Reading side-chain changes in a nanobody against a gp18 domain protein

The target is the cyanophage baseplate Pam3 plug gp18 domain-containing protein from Salmonella enterica.

Target sequence: MMKIHEIPLTPDNQHFSIQLAGRNLILKLIFRDEAGWIMDISDEHSTIISGVPLIPGTDLLSQYPDINLGGKFQVVSDDDSREYPSQSNLGINSHLYFIED

Starting nanobody and first baseline, numbered sequentially: ELQLVESGGGLVQAGGSLTVSCAASGDTIRIILMGWSRQAPGKERELVAEINLFGIIEYADTVKGRFTISRDNAKNTLYLQMNSLKPEDTAMYYCAALRIVDGVTTLHWGQGTQVTVSG

Co-folded model of the target and the binder:
Amino acid sequence: MMKIHEIPLTPDNQHFSIQLAGRNLILKLIFRDEAGWIMDISDEHSTIISGVPLIPGTDLLSQYPDINLGGKFQVVSDDDSREYPSQSNLGINSHLYFIED
Amino acid sequence: ELQLVESGGGLVQAGGSLTVSCAASGDTIRIILMGWSRQAPGKERELVAEINLFGIIEYADTVKGRFTISRDNAKNTLYLQMNSLKPEDTAMYYCAALRIVDGVTTLHWGQGTQVTVSG
Repeated sequence: MMKIHEIPLTPDNQHFSIQLAGRNLILKLIFRDEAGWIMDISDEHSTIISGVPLIPGTDLLSQYPDINLGGKFQVVSDDDSREYPSQSNLGINSHLYFIED
Repeated sequence: ELQLVESGGGLVQAGGSLTVSCAASGDTIRIILMGWSRQAPGKERELVAEINLFGIIEYADTVKGRFTISRDNAKNTLYLQMNSLKPEDTAMYYCAALRIVDGVTTLHWGQGTQVTVSG
């Protein structure tokens, strides 16, 4: 019933296109020293949201109810800790998922 | 490897209650979704309830308000509390778990536990 996608990441600043819930999105991931991993989401035309921190355990866009991407972004750590993704472990021990509505 | 073992099935009168359990052992990291499905004789397996690792729950319409799914992460155990049971709830109840490891999605099933509702 639920559709769940792993968004493949590496521990590098990156941007790429991905299709999620029938939409073509551009995801940009940048590590910032004090803030950790930050995600920007855009489409072909404009920025949808920028400055979303990768915080484990919650819907990353829960504070933005007007943004409807057809699902939720959530972060999981392999270690069962509430550990934030580190500069070196993104995509290795910390994983980003999209859960379709 | 991930192993799922259901328990708690049995015979119950219509209108009664029963809780079934699913114990997960082995490779329990990266379980993204767990759920219950059921199969009555001569019917296709149907989803009953599912819960993801973030606590988002979905129920089949036929069980809403009567069944409650929950997960005890400390025990790696999934529960289904079934209230107001009806004869049409009679089925083999299967636990399922979805793991995603390095982009590879695998669906794991238990062997099932029989629930029989009489009357």

All structures and binding effects here are computed predictions, not experimental measurements.

Problem: Is the I32Y candidate a poorer binder than the baseline?

Solution: Yes, it is predicted to be poorer. In the binder's CDR1, I32 rests against target I4 and Y97. With tyrosine no reliable complex emerges, perhaps because the larger ring fits this hydrophobic patch badly. I32 stays.

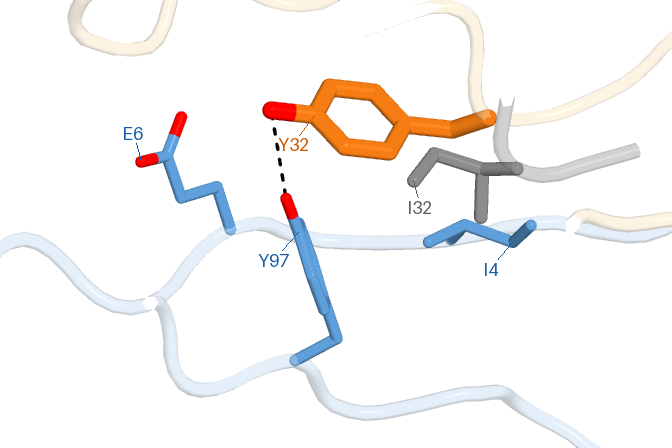
I32Y beside target I4, E6 and Y97, with the old side chain gray, the new one orange and target residues blue. Here and below, any dashes link polar atoms that lie close in one sampled model; the text goes by what most predictions agree on, which may be fewer bonds.

Problem: Does binding get worse or better with L53F/I100L?

Solution: Worse, by prediction. Binder L53 in CDR2 only grazes target V76, while I100 in CDR3 lies against target I4, E6 and Y97. The candidate's placement is uncertain and neither substitution can be blamed alone. Both are dropped.

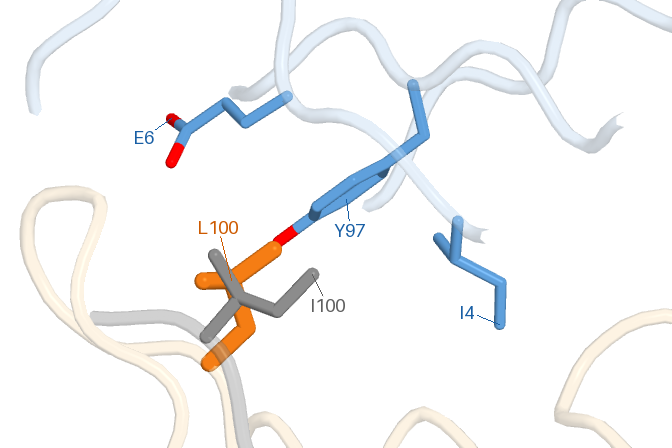
I100L with target I4, E6 and Y97.

Problem: Does F54Y bring about stronger binding than the baseline's?

Solution: No, predicted binding weakens greatly. The binder's F54 ring, in CDR2, leans on target Q74 and I99. Tyrosine adds only a hydroxyl yet leaves the binding mode unresolved, suggesting that this group lacks room or a partner. F54 stays.

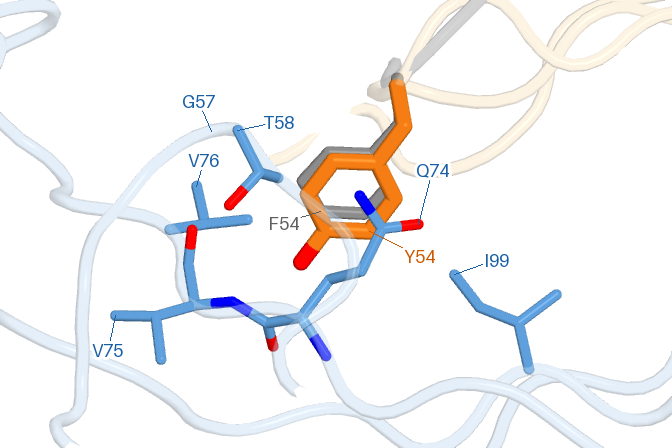
F54Y overlaid on the baseline pose, near target Q74, V76 and I99.

Problem: Does F54S disrupt association with the target?

Solution: Yes, modelled association suffers, and the baseline holds. No dependable arrangement is found, but serine is probably too small to replace the ring against target Q74 and I99.

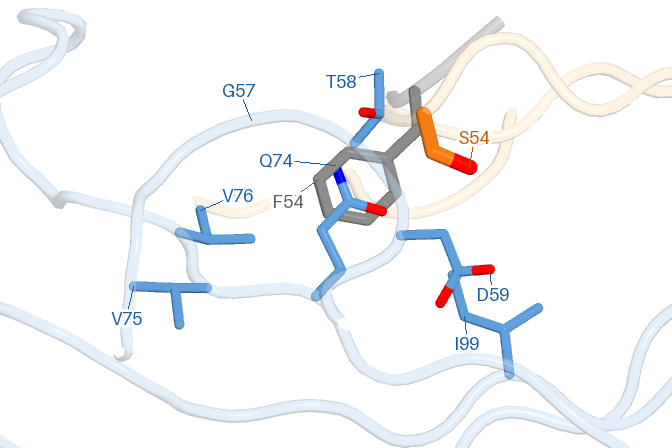
F54S with target Q74, V76 and I99.

Problem: Should G103H be considered a downgrade?

Solution: No, it is predicted to be essentially a lateral move. Histidine keeps the backbone hydrogen bond from binder G103 to target E6, adds another bond to that glutamate, and touches target E6 and P8. These additions bring no evident benefit, so G103 stays.

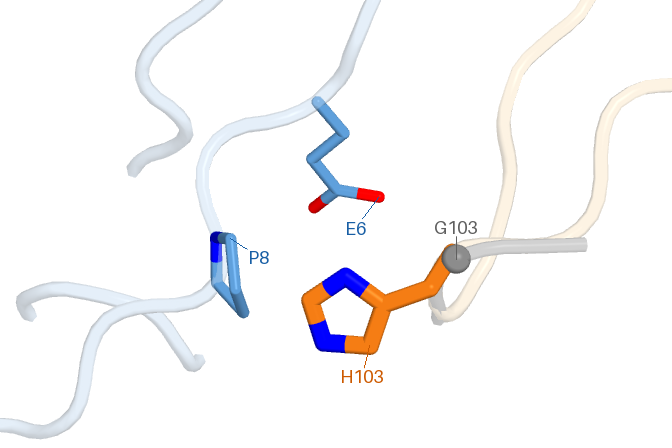
G103H with target E6 and P8.

Problem: Is F54T/G103N a poorer binder than the baseline?

Solution: Yes, poorer binding is expected, and neither substitution is kept. The candidate cannot be placed reliably. Losing the ring against target Q74 and I99 is a plausible cause, as with F54S, though G103N may contribute.

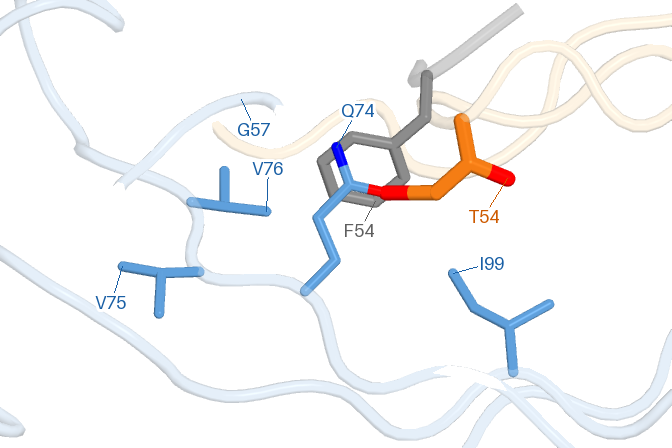
F54T with target Q74, V76 and I99.

Problem: Can you tell whether binding gets worse or better with E50D/L98Y?

Solution: Worse, as computed, so the baseline stands. Binder E50 lies against target M1 and M2 and hydrogen-bonds to the M2 backbone, while binder L98 just brushes target I4. Aspartate may fall short or tyrosine may crowd the site, but the new geometry is uncertain and their effects cannot be separated.

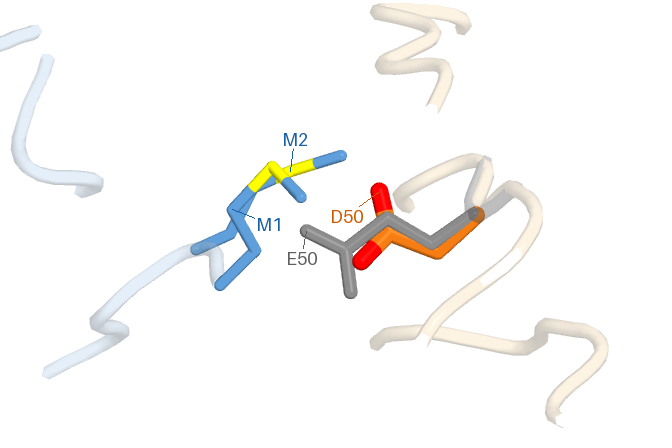
E50D overlaid on the baseline pose, beside target M1 and M2.

Problem: Does I100H bring about stronger binding?

Solution: No, predicted binding weakens sharply, and I100 remains. No trustworthy complex is obtained. A rigid, polar ring may be ill suited to the space that isoleucine fills among target I4, E6 and Y97.

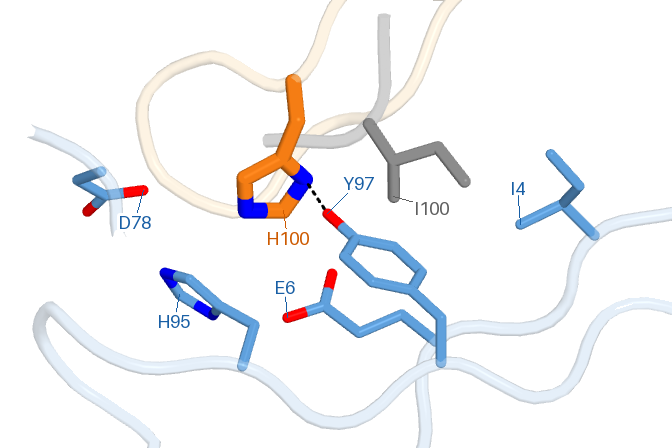
I100H with target I4, E6, D78, H95 and Y97.

Problem: Does I100T/G103S disrupt association with the target?

Solution: Yes, association is predicted to suffer, and the pair is discarded. Both binder positions contact target E6 in the baseline. The candidate has no clear bound arrangement, so the cause remains open.

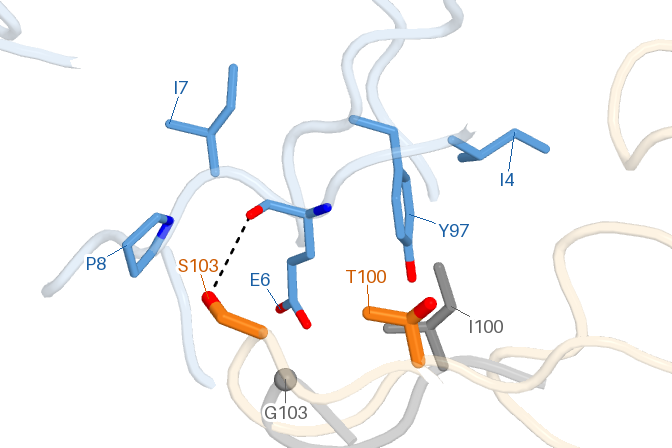
I100T/G103S with target I4, E6, P8 and Y97.

Problem: Should I100S be considered a downgrade from the baseline?

Solution: No, it is a predicted upgrade and becomes the baseline. Serine trades isoleucine's packing against target I4, E6 and Y97 for a hydrogen bond to E6. Binder N52, L53 and I56 also gain contacts with target I4, Y97 and M2, respectively. The compact hydrogen-bond donor may let CDR2 settle closer.

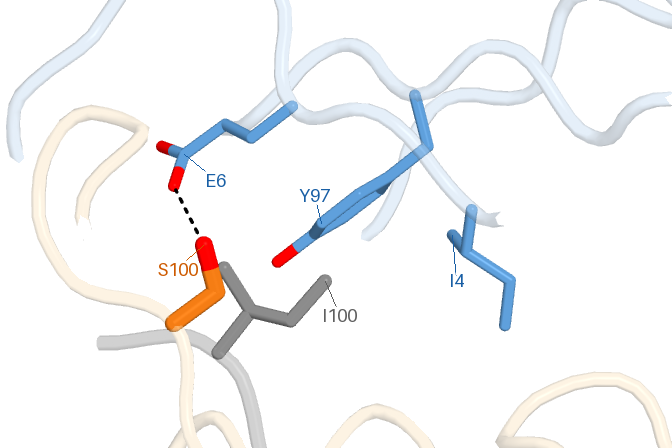
I100S with target I4, E6 and Y97.

Problem: Is E50F/S100Y a poorer binder than the baseline?

Solution: Yes, far poorer by prediction, and it is set aside without a credible docking arrangement. Bulky rings replace the side chains that hydrogen-bond to the target's M2 backbone and E6. Either substitution, or both, could be responsible.

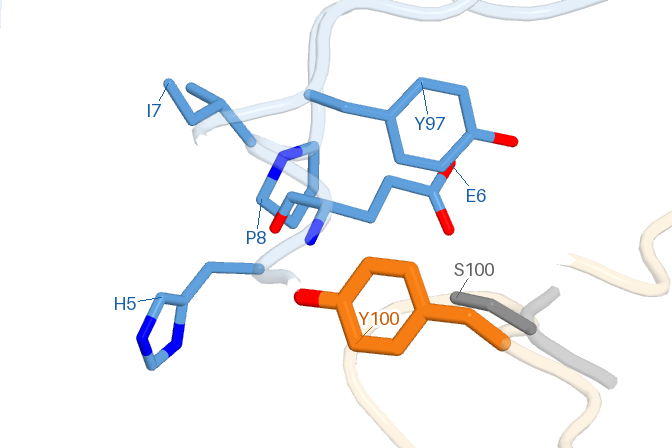
S100Y overlaid on the baseline pose, near target E6, P8 and Y97.

Problem: Does binding get worse or better with E58K/D102R?

Solution: Better, as modelled, and both join the baseline. Binder K58 touches target M2 as glutamate does. Binder D102 holds a negative charge near target E6; arginine removes it, keeps the backbone hydrogen bond to E6, and adds bonds to the backbones of target L9 and G91. Elsewhere, binder F54 gains target Y97 while binder L53 loses target V76. Relieved repulsion and the new bonds plausibly help, though neither substitution is tested alone.

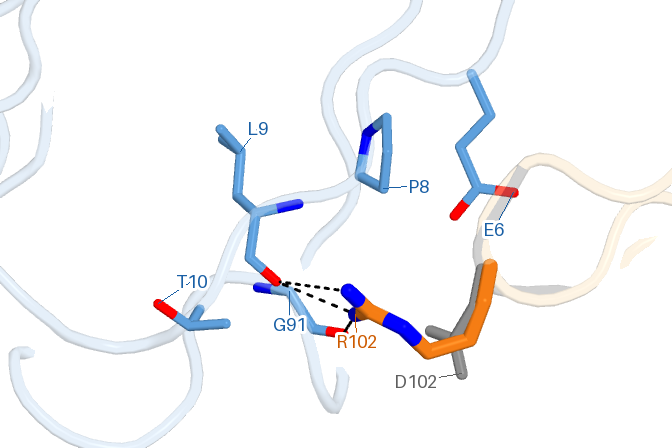
D102R with target E6, L9 and G91.

Problem: Does I56D bring about stronger binding than the baseline's?

Solution: Yes, stronger binding is predicted, and D56 is carried forward. This CDR2 position keeps its contact with target M2 and gains a salt bridge to target K72. Pairing opposite charges while preserving the packing likely explains the gain.

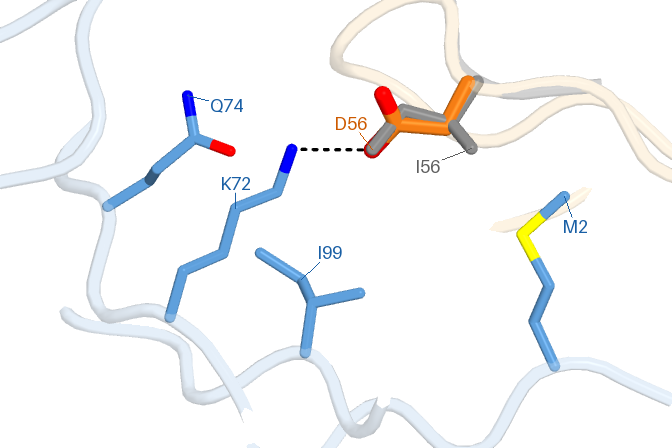
I56D with target M2, K72, Q74 and I99.

Problem: Does R30S disrupt association with the target?

Solution: Yes, computed association weakens, so R30 stays. This CDR1 arginine lies along target D78 and H95, forming a salt bridge to D78 and hydrogen bonds to H95 and the target's I92 backbone. Serine, presumably too short, makes no lasting contact. Binder L47 also leaves target M1, and binder R102 loses its backbone bond to target E6.

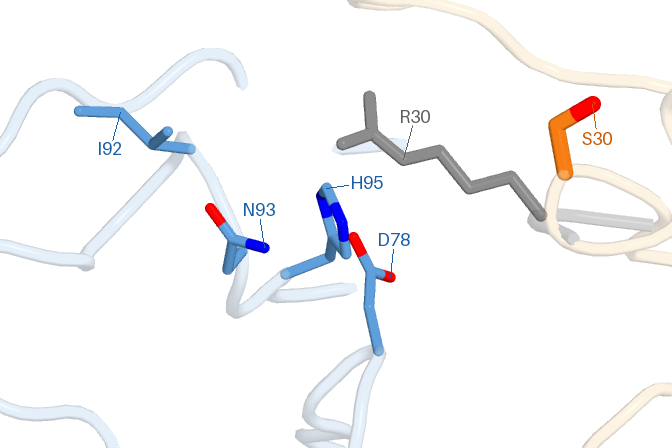
R30S with target D78, I92 and H95.

Problem: Should R30L be considered a downgrade?

Solution: Yes, a large predicted downgrade, and the baseline holds. The binder's position becomes uncertain. Leucine's side chain offers neither charge nor hydrogen bonds to target D78, I92 and H95, so hydrophobic bulk seems unable to stand in for arginine.

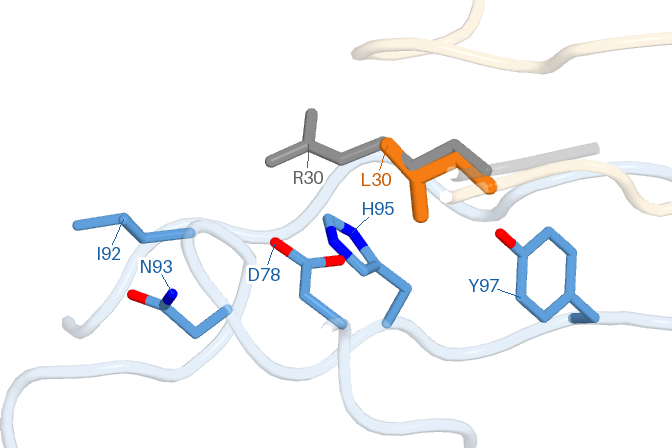
R30L with target D78, I92, H95 and Y97.

Problem: Is S100T a poorer binder than the baseline?

Solution: Yes, it is predicted to be much poorer, and S100 stays. Threonine touches target E6 without serine's hydrogen bond, and binder L33 loses contact with target I4. The extra methyl group may turn the hydroxyl away from its partner.

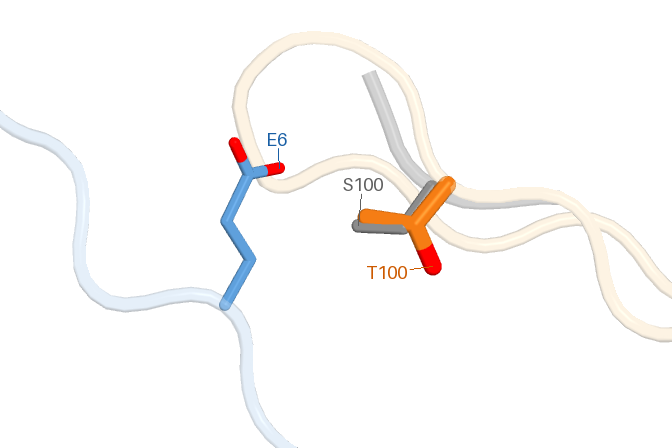
S100T with target E6.

Problem: Can you tell whether binding gets worse or better with E50R?

Solution: Far worse, by prediction, so E50 remains. No convincing complex forms. Glutamate accepts a hydrogen bond from the target's M2 backbone, a role that the longer, positively charged arginine is unlikely to fill.

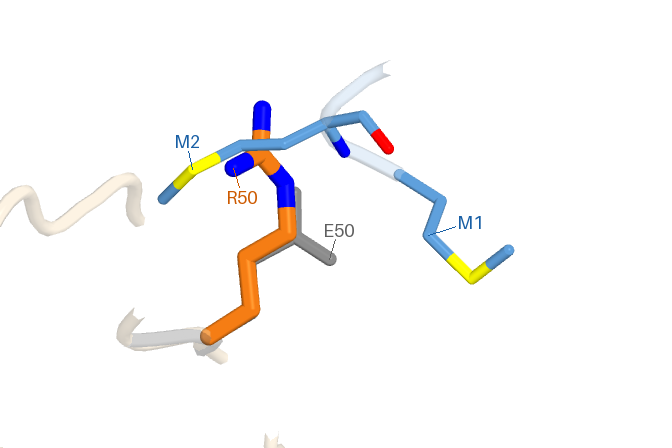
E50R overlaid on the baseline pose, beside target M1 and M2.

Problem: Does F54M bring about stronger binding?

Solution: No, modelled binding weakens, and F54 stays. In this baseline the ring meets target Q74, V76, Y97 and I99. Methionine keeps Q74 and I99 but exchanges the others for target D59 and K72. Binder L53 gains target I4 and V76, while binder L33 and L47 lose target I4 and M1, respectively. A flexible chain apparently fills this patch less well than a flat ring.

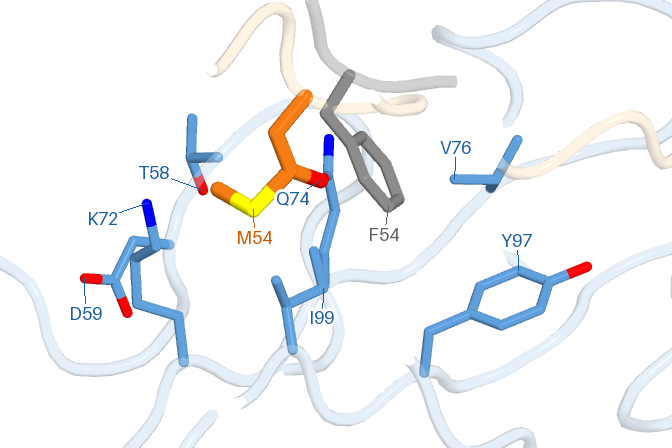
F54M with target D59, K72, Q74, V76, Y97 and I99.

The best design overall carries I56D/E58K/I100S/D102R and is predicted to bind far better than the start, with a well-defined interface.

Final sequence: ELQLVESGGGLVQAGGSLTVSCAASGDTIRIILMGWSRQAPGKERELVAEINLFGDIKYADTVKGRFTISRDNAKNTLYLQMNSLKPEDTAMYYCAALRSVRGVTTLHWGQGTQVTVSG

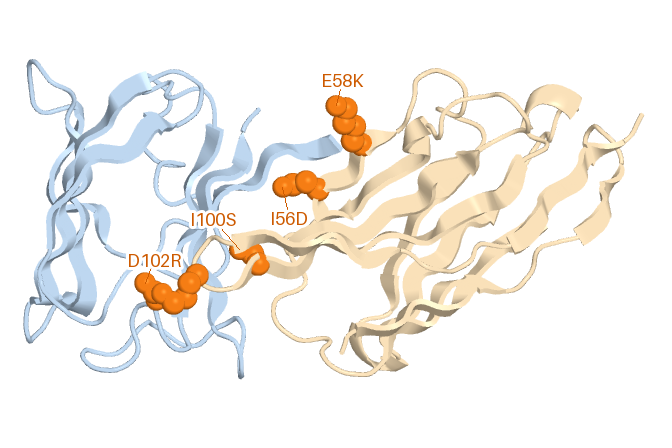
The final complex, with the target pale blue, the binder pale orange and side chains that differ from the start as orange spheres.

The predictions favor a binder that combines hydrophobic packing with well-placed polar groups. For packing, they favor binder I32 and L33 near target I4, and phenylalanine at 54 against target Q74, V76, Y97 and I99. The preferred polar partners are arginine at 30 for target D78 and H95, glutamate at 50 for the target's M2 backbone, aspartate at 56 for target K72, and serine at 100 for target E6. Binder R102, reaching the target backbone at L9 and G91, is favored in combination with binder K58.

On the binder, the predictions disfavor tyrosine at 32 or 54, serine or methionine at 54, serine or leucine at 30, arginine at 50, and histidine or threonine at 100. Position 103 accepts glycine or histidine about equally, a reminder that extra contacts need not improve predicted binding.